# Changing a minibinder against a Roadblock/LAMTOR2 domain protein

The target is a Roadblock/LAMTOR2 domain-containing protein from Nitrososphaerota.

Target sequence: MSLRLDHVGLCNSIISINKNIQSIALINRQGRAVEKVSRPGFTNQFPDYMSEMFFMQCVLQVSMGGDFDEHFGPINYYVSKRDSLTMLTFPMDDHIILVTINKNASPISLARKIVNTINDCQKQSHDA

Starting binder and first reference: NKPEADMTPKERRESYQARLKKNSAELQRLQKKYFALHESGAPKAEQERAKAQAYEAFDRVLNL

Structure prediction before any mutation:
């Protein structure tokens, strides 16, 4: 039995769900991206020096949100809709998955599919 | 000043929120410092030192 998460496989599975998924970052709980995948042709408008600090903010959002898990249950995902893009944040035990999608895409239907993909990959990792 | 063991649940929440606010503000200050150094073209060693300080402040917020 392996406890190791297949980071590349997970990111590739997520980006294959829908063409509106532009990029994926798998972020550890220390705020560092351990895997990043982008759709071919996607140009990251987010400079690397800013992205590192932004990942810290994502970790803090998940950490502070978890303070209410006793009352509301665990967080499934966040949706952050901005003028230029939509971001989806999926907390996991050891990681956070940050997904950027096209601003015109439907975030709720994509989030459901992404959660299912994460669960399937975690099950495969656990069973392997 | 009061030991955490002597605090009510309300006092513990208020103490936590005060520490969170303080440490989060320090992290934000250090992040802005790092951005300013990068954008001004400061020496790489200075930029890396500021980034390291931001990570240290992040760890303090995370470990509250």
């Amino acid at each position: 039995m392996s406890l190791r998460l297949d980071h590349v496989g997970l990111c590739n599975s997520i980006i294959s769900i829908n063409k509106n998924i532009q990029s994926i970052a798998l972020i550890n709980r220390q705020g560092r991206a351990v895997e990043k995948v982008s759709r071919p042709g996607f140009t990251n408008q987010f400079p690397d020096y800013m992205s590192e600090m932004f990942f810290m903010q994502c970790v803090l959002q998940v950490s502070m949100g978890g303070d209410f898990d006793e009352h509301f249950g665990p967080i499934n995902y966040y949706v952050s809709k901005r003028d230029s893009l939509t971001m989806l944040t999926f907390p996991m035990d050891d990681h956070i998955i940050l997904v950027t999608i096209n601003k015109n895409a439907s975030p709720i239907s994509l989030a459901r599919k992404i959660v299912n993909t994460i669960n399937d990959c975690q099950k495969q990792s656990h069973d392997a | 000043n009061k030991p955490e063991a002597d605090m009510t649940p309300k006092e513990r929440r208020e103490s936590y929120q005060a520490r969170l606010k303080k440490n989060s503000a320090e992290l934000q200050r250090l992040q802005k410092k790092y951005f300013a150094l990068h954008e001004s073209g400061a020496p790489k060693a200075e930029q890396e030192r500021a980034k390291a300080q931001a990570y240290e402040a992040f760890d303090r917020v995370l470990n509250l």

All structures and binding effects here are computed predictions, not measurements.

## K51I+A54V

Q: With K51I+A54V, is predicted binding tightened or loosened?

A: Greatly loosened, by the look of it. On binder helix 2, K51 forms a salt bridge with target E52, and both K51 and A54 rest against target M53. The mutant cannot be placed reliably. Lost charge or added crowding could be responsible. The reference stays.

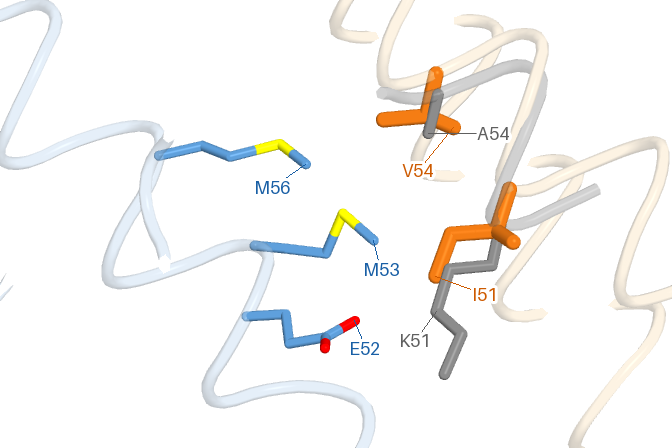
K51I+A54V near target E52, M53 and M56, with old side chains gray, new ones orange and target residues blue. In every panel, a dashed line is a polar contact in that particular model; a bond that most other predictions lack is treated as absent in the text.

## F35I

Q: Give a verdict on F35I: tighter, looser, or the same predicted binding?

A: Tighter. On binder helix 1, F35 touches target Y49, M50 and M53. Isoleucine gives up only M50, while binder Q31 gains a hydrogen bond to the target M53 backbone. The smaller hydrophobic side chain may let the helix seat better. This mutant becomes the reference.

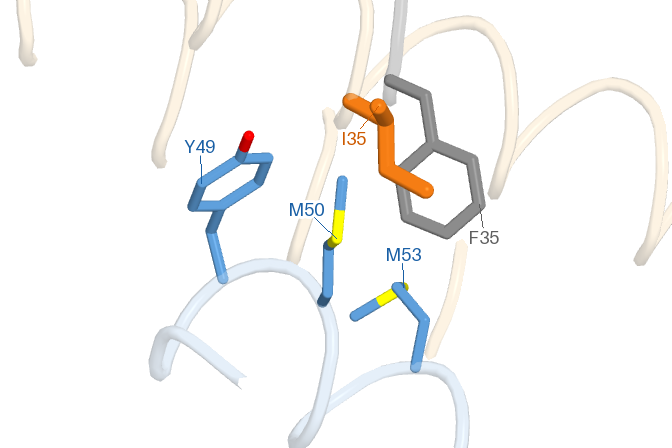
F35I beside target Y49, M50 and M53.

## K51R+F58L+L62K

Q: Quick sanity check on K51R+F58L+L62K: gain, loss, or wash?

A: A predicted loss. On binder helix 2, R51 keeps the salt bridge to target E52 but approaches positively charged target R32. Leucine at 58 retains target M56 and V59 while losing Q30, G31 and L60. Lysine at 62 also leaves target L60, though it hydrogen-bonds to the R29 backbone. Thinner hydrophobic packing may contribute, but no change is isolated.

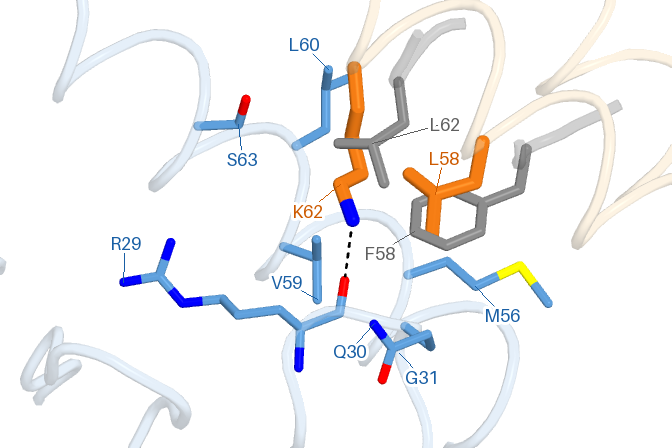
F58L+L62K with target R29, Q30, M56, V59 and L60.

## Q28R+I35F+H38V

Q: Does Q28R+I35F+H38V tighten or loosen modeled binding?

A: It appears to loosen it sharply. Binder position 28 has no stable contact either way, and valine at 38 still meets target Y49. Phenylalanine at 35 regains target M50, while binder Q31 loses its backbone hydrogen bond. Reversing F35I probably accounts for part of the drop.

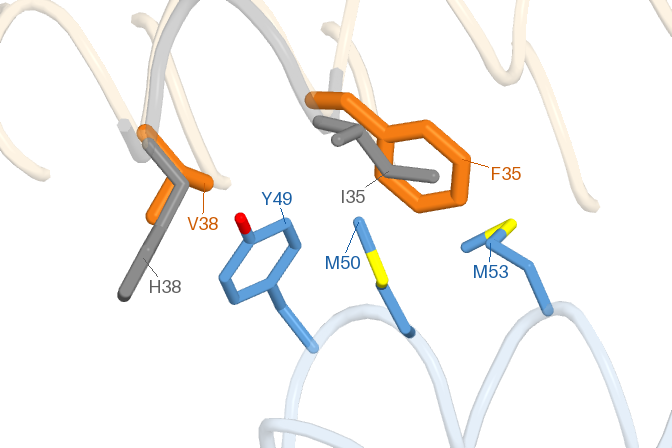
I35F+H38V beside target Y49, M50 and M53.

## Y55R+L62N

Q: What is the verdict on Y55R+L62N: tighter, looser, or the same?

A: Tighter, as predicted by the model. Binder R55 keeps tyrosine's contacts with target R32 and M56 and adds a hydrogen bond to the Q30 backbone, despite R32's like charge. Binder N62 trades contact with target V59 for a hydrogen bond to the R29 backbone, still touching L60. Binder F58 loses target G31. Polar side chains plausibly suit this target loop's accessible backbone. Both changes enter the reference.

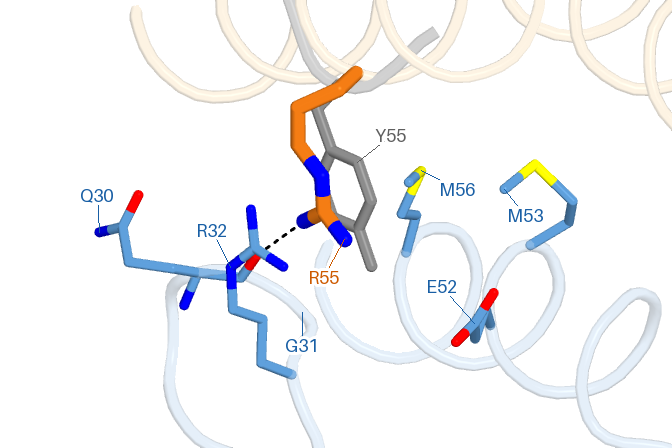
Y55R with target Q30, R32 and M56.

## Y16H

Q: Is Y16H a gain, a loss, or a wash?

A: A predicted wash. Neither ring at this helix 1 position holds a lasting contact with the target, which may explain the indifference. The reference keeps tyrosine.

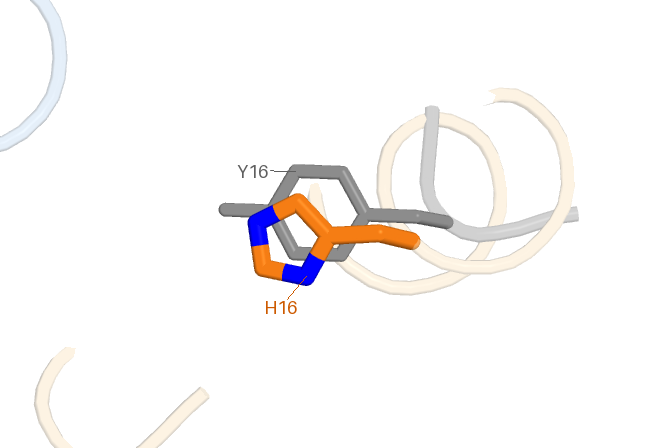
Y16H, with no target residue near enough to draw.

## R55Q

Q: With R55Q, is predicted binding tightened or loosened?

A: Loosened, it seems. Glutamine still touches target M56 but loses the Q30 backbone bond and the packing against R32. Removing the like-charge pairing apparently does not make up for the lost contacts.

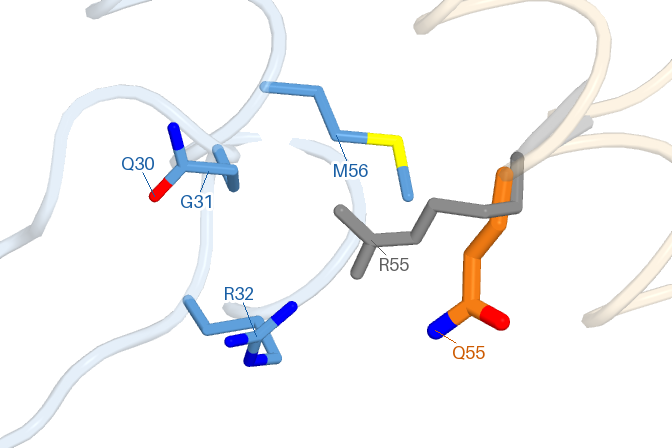
R55Q near target Q30, G31, R32 and M56.

## Q31F+N62I

Q: Give a verdict on Q31F+N62I: tighter, looser, or the same predicted binding?

A: Much looser. In the reference, binder Q31 hydrogen-bonds to target Q57 and the M53 backbone, and binder N62 to the target R29 backbone. Neither hydrophobic replacement can make these side-chain bonds. That is a plausible cause, though the mutant yields no trustworthy bound structure to inspect.

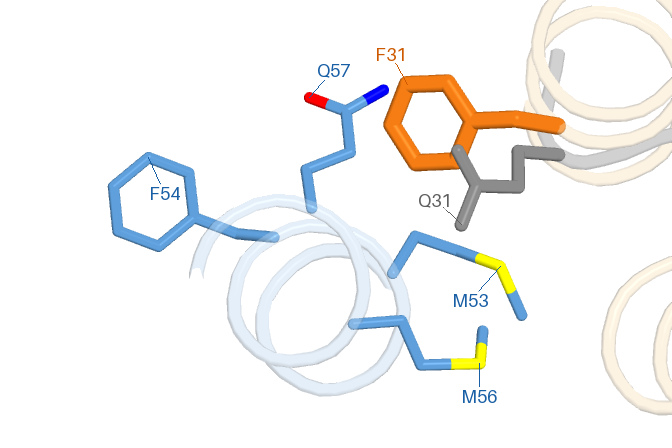
Q31F among target M53, F54, M56 and Q57.

## L20I

Q: Quick check on L20I: gain, loss, or wash?

A: A wash in the model. Leucine on binder helix 1 lies against target M64, whereas isoleucine only grazes it. This contact seems to matter little in the current arrangement, and the change is not kept.

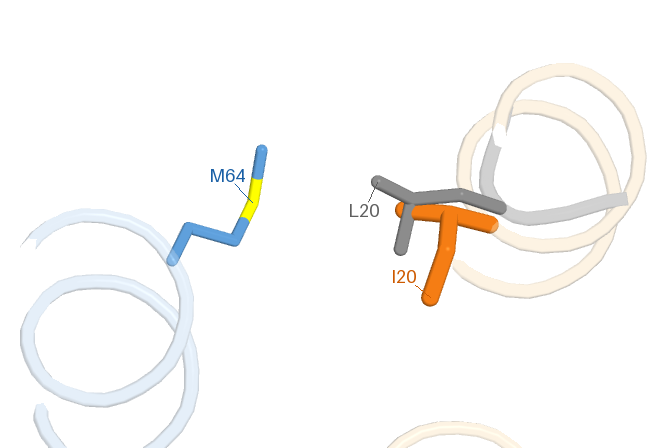
L20I beside target M64.

## R55Y

Q: Does R55Y tighten or loosen predicted binding?

A: Seemingly neither. Tyrosine loses the bond to target Q30 but avoids the like charge and still covers R32 and M56. Binder Q31 picks up target M56, and binder F58 regains target G31. This suggests that L62N supplies most of the gain in Y55R+L62N. The reference keeps R55.

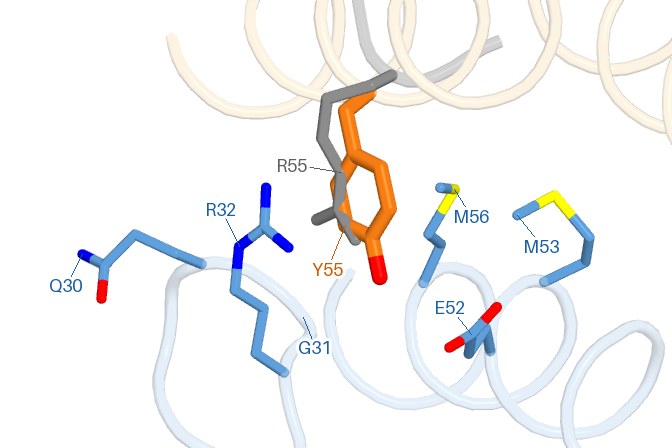
R55Y with target Q30, G31, R32 and M56.

## S15A+H38V+R55Y

Q: Judge S15A+H38V+R55Y: tighter, looser, or the same modeled binding?

A: The same. Binder position 15 has no persistent partner, valine at 38 maintains contact with target Y49, and tyrosine at 55 again covers target R32 and M56. Preserved packing probably explains the tolerance. None of these changes is carried forward.

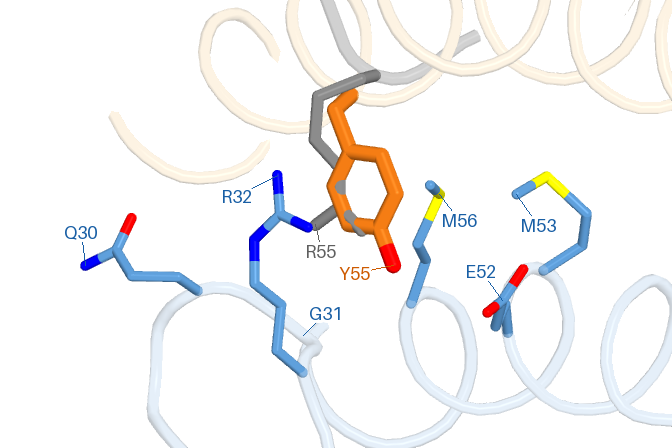
R55Y near target Q30, R32, E52 and M56.

## L20F+R55K

Q: Quick sanity check on L20F+R55K: gain, loss, or wash?

A: A computed loss. Binder F20 still meets target M64. Lysine at 55, like glutamine, retains only target M56. Position 55 therefore seems to need a broad, flat group against target R32 more than a positive charge, although L20F could share the blame.

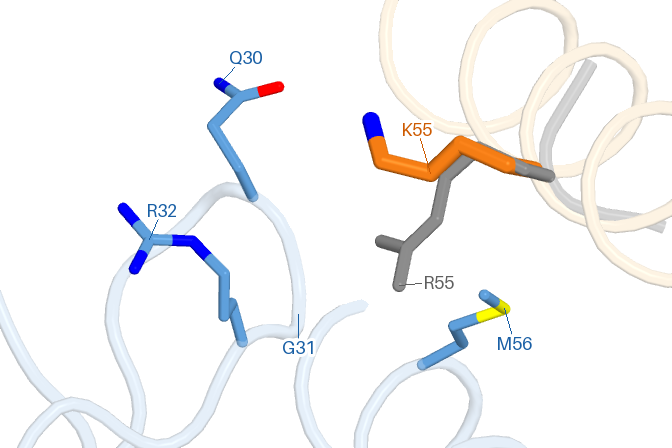
R55K beside target Q30, G31, R32 and M56.

## H38V+F58Y

Q: With H38V+F58Y, is predicted binding tightened or loosened?

A: Greatly loosened, by the look of it. Binder V38 still touches target Y49. Tyrosine at 58 gains a hydrogen bond to the target R29 backbone but loses V59. Since H38V is tolerated in an earlier combination, suspicion falls on F58Y, whose hydroxyl may draw the ring out of its hydrophobic seat.

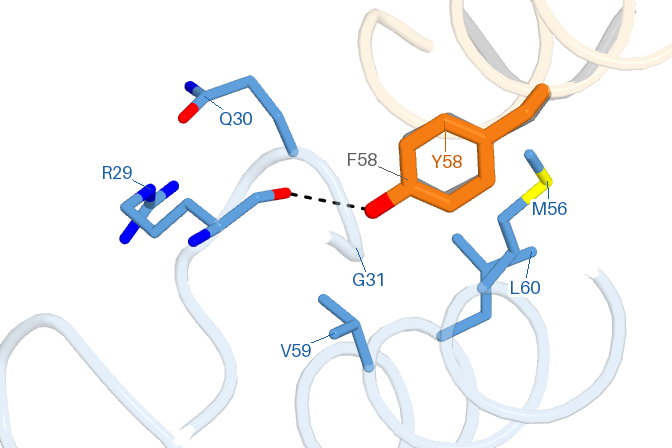
F58Y among target R29, Q30, M56, V59 and L60.

## Y34V

Q: Give a verdict on Y34V: tighter, looser, or the same predicted binding?

A: Far looser. Y34 on binder helix 1 spans target Y49 and M53, but valine reaches only M53. Binder E39 also loses its hydrogen bond and packing with target Y49, and binder Q31 its bond to the target M53 backbone. The large ring appears to support its neighbors' contacts as well as its own.

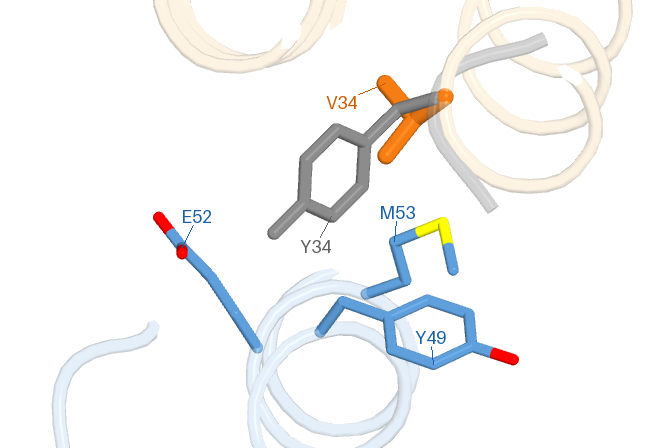
Y34V with target Y49, E52 and M53.

## Y16H+L20I+N23G

Q: Is Y16H+L20I+N23G a gain, a loss, or a wash?

A: A predicted gain. Binder position 16, previously unengaged, now packs against and hydrogen-bonds to target S63 and D67, polar partners that suit histidine. Binder I20 keeps contact with target M64. Nearby, binder R13 meets target D67 and F68, and binder Q17 bonds to the target M64 backbone.

Y16H and L20I are each neutral alone, and binder position 23 has no stable contact before or after. Glycine may let helix 1 adjust toward the target, but N23G is not tested separately. All three changes enter the reference.

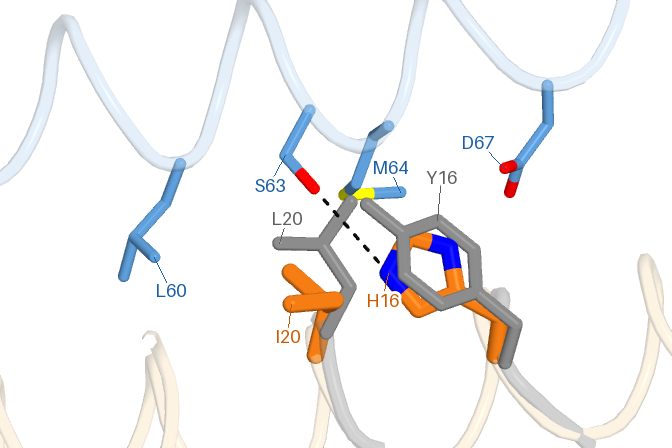
Y16H+L20I near target L60, S63, M64 and D67, with the old binder overlaid on the new pose.

## Q31M+I35V+E39R

Q: Does Q31M+I35V+E39R tighten or loosen modeled binding?

A: It seems to loosen it greatly. Methionine at 31 touches target M53 and Q57 without glutamine's hydrogen bonds. The shorter valine at 35 loses target M53, and arginine at 39 only brushes target Y49 and M50, forfeiting the bond to Y49. Binder A54 gains contact with target M53, and binder R55 a salt bridge to target E52, but these apparently cannot offset the losses along helix 1.

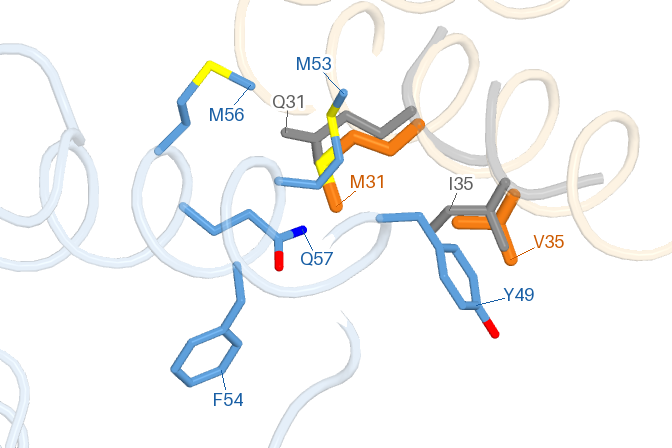
Q31M+I35V beside target Y49, M53 and Q57.

## R13E+Q17K+A54R

Q: Give a verdict on R13E+Q17K+A54R: tighter, looser, or the same predicted binding?

A: Much looser. No dependable bound arrangement emerges, so explanations rest on the old contacts. R13E puts a negative charge near target D67, Q17K may disrupt hydrogen bonds to target M64 and D67, and A54R may crowd target M53 and M56, which alanine only skims. The reference stands.

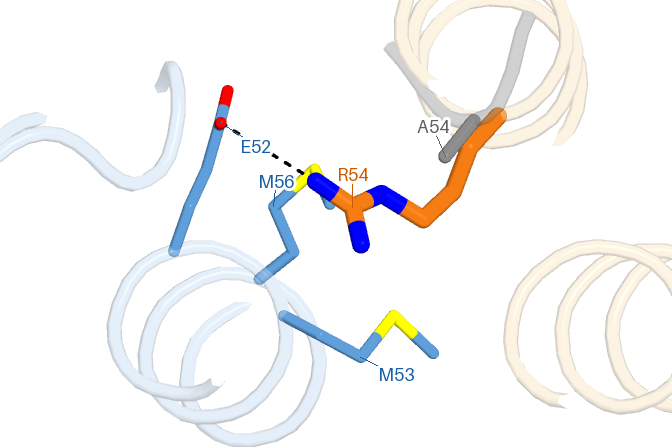
A54R near target E52, M53 and M56.

## F35I+Y55R+L62N+Y16H+L20I+N23G

The best design overall carries these six changes. It is predicted to bind far better than the start, with a confidently modeled interface.

Final sequence: NKPEADMTPKERRESHQARIKKGSAELQRLQKKYIALHESGAPKAEQERAKAQAREAFDRVNNL

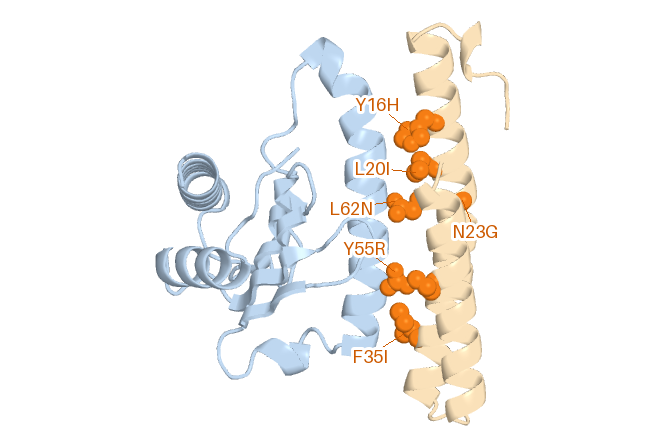
The final complex, with the target pale blue, the binder pale orange and side chains that differ from the start as orange spheres.

## What this target wants from a binder

The predictions favor hydrophobic cover along the target helix from Y49 to M64. On the binder, that means a large ring at 34, isoleucine at 35, phenylalanine at 58, and aliphatic support from I20, L27 and V61.

They also favor polar contacts around that core. Binder Q31 bonds to target Q57 and the M53 backbone, binder E39 to target Y49, and binder N62 to the target R29 backbone, while binder K51 pairs with target E52. Arginine or tyrosine suits position 55, where both reach target R32 and M56. In the design carrying I20 and G23, binder R13, H16 and Q17 extend the interface across target S63, M64, D67 and F68.

The predictions argue against valine at binder position 34 and glutamine at 55. With less certainty, because the evidence comes from combined changes, they also discourage lysine at 55, hydrophobic replacements for Q31, anything bulkier than alanine at 54, leucine or tyrosine at 58, and charge reversals at 13 or 39.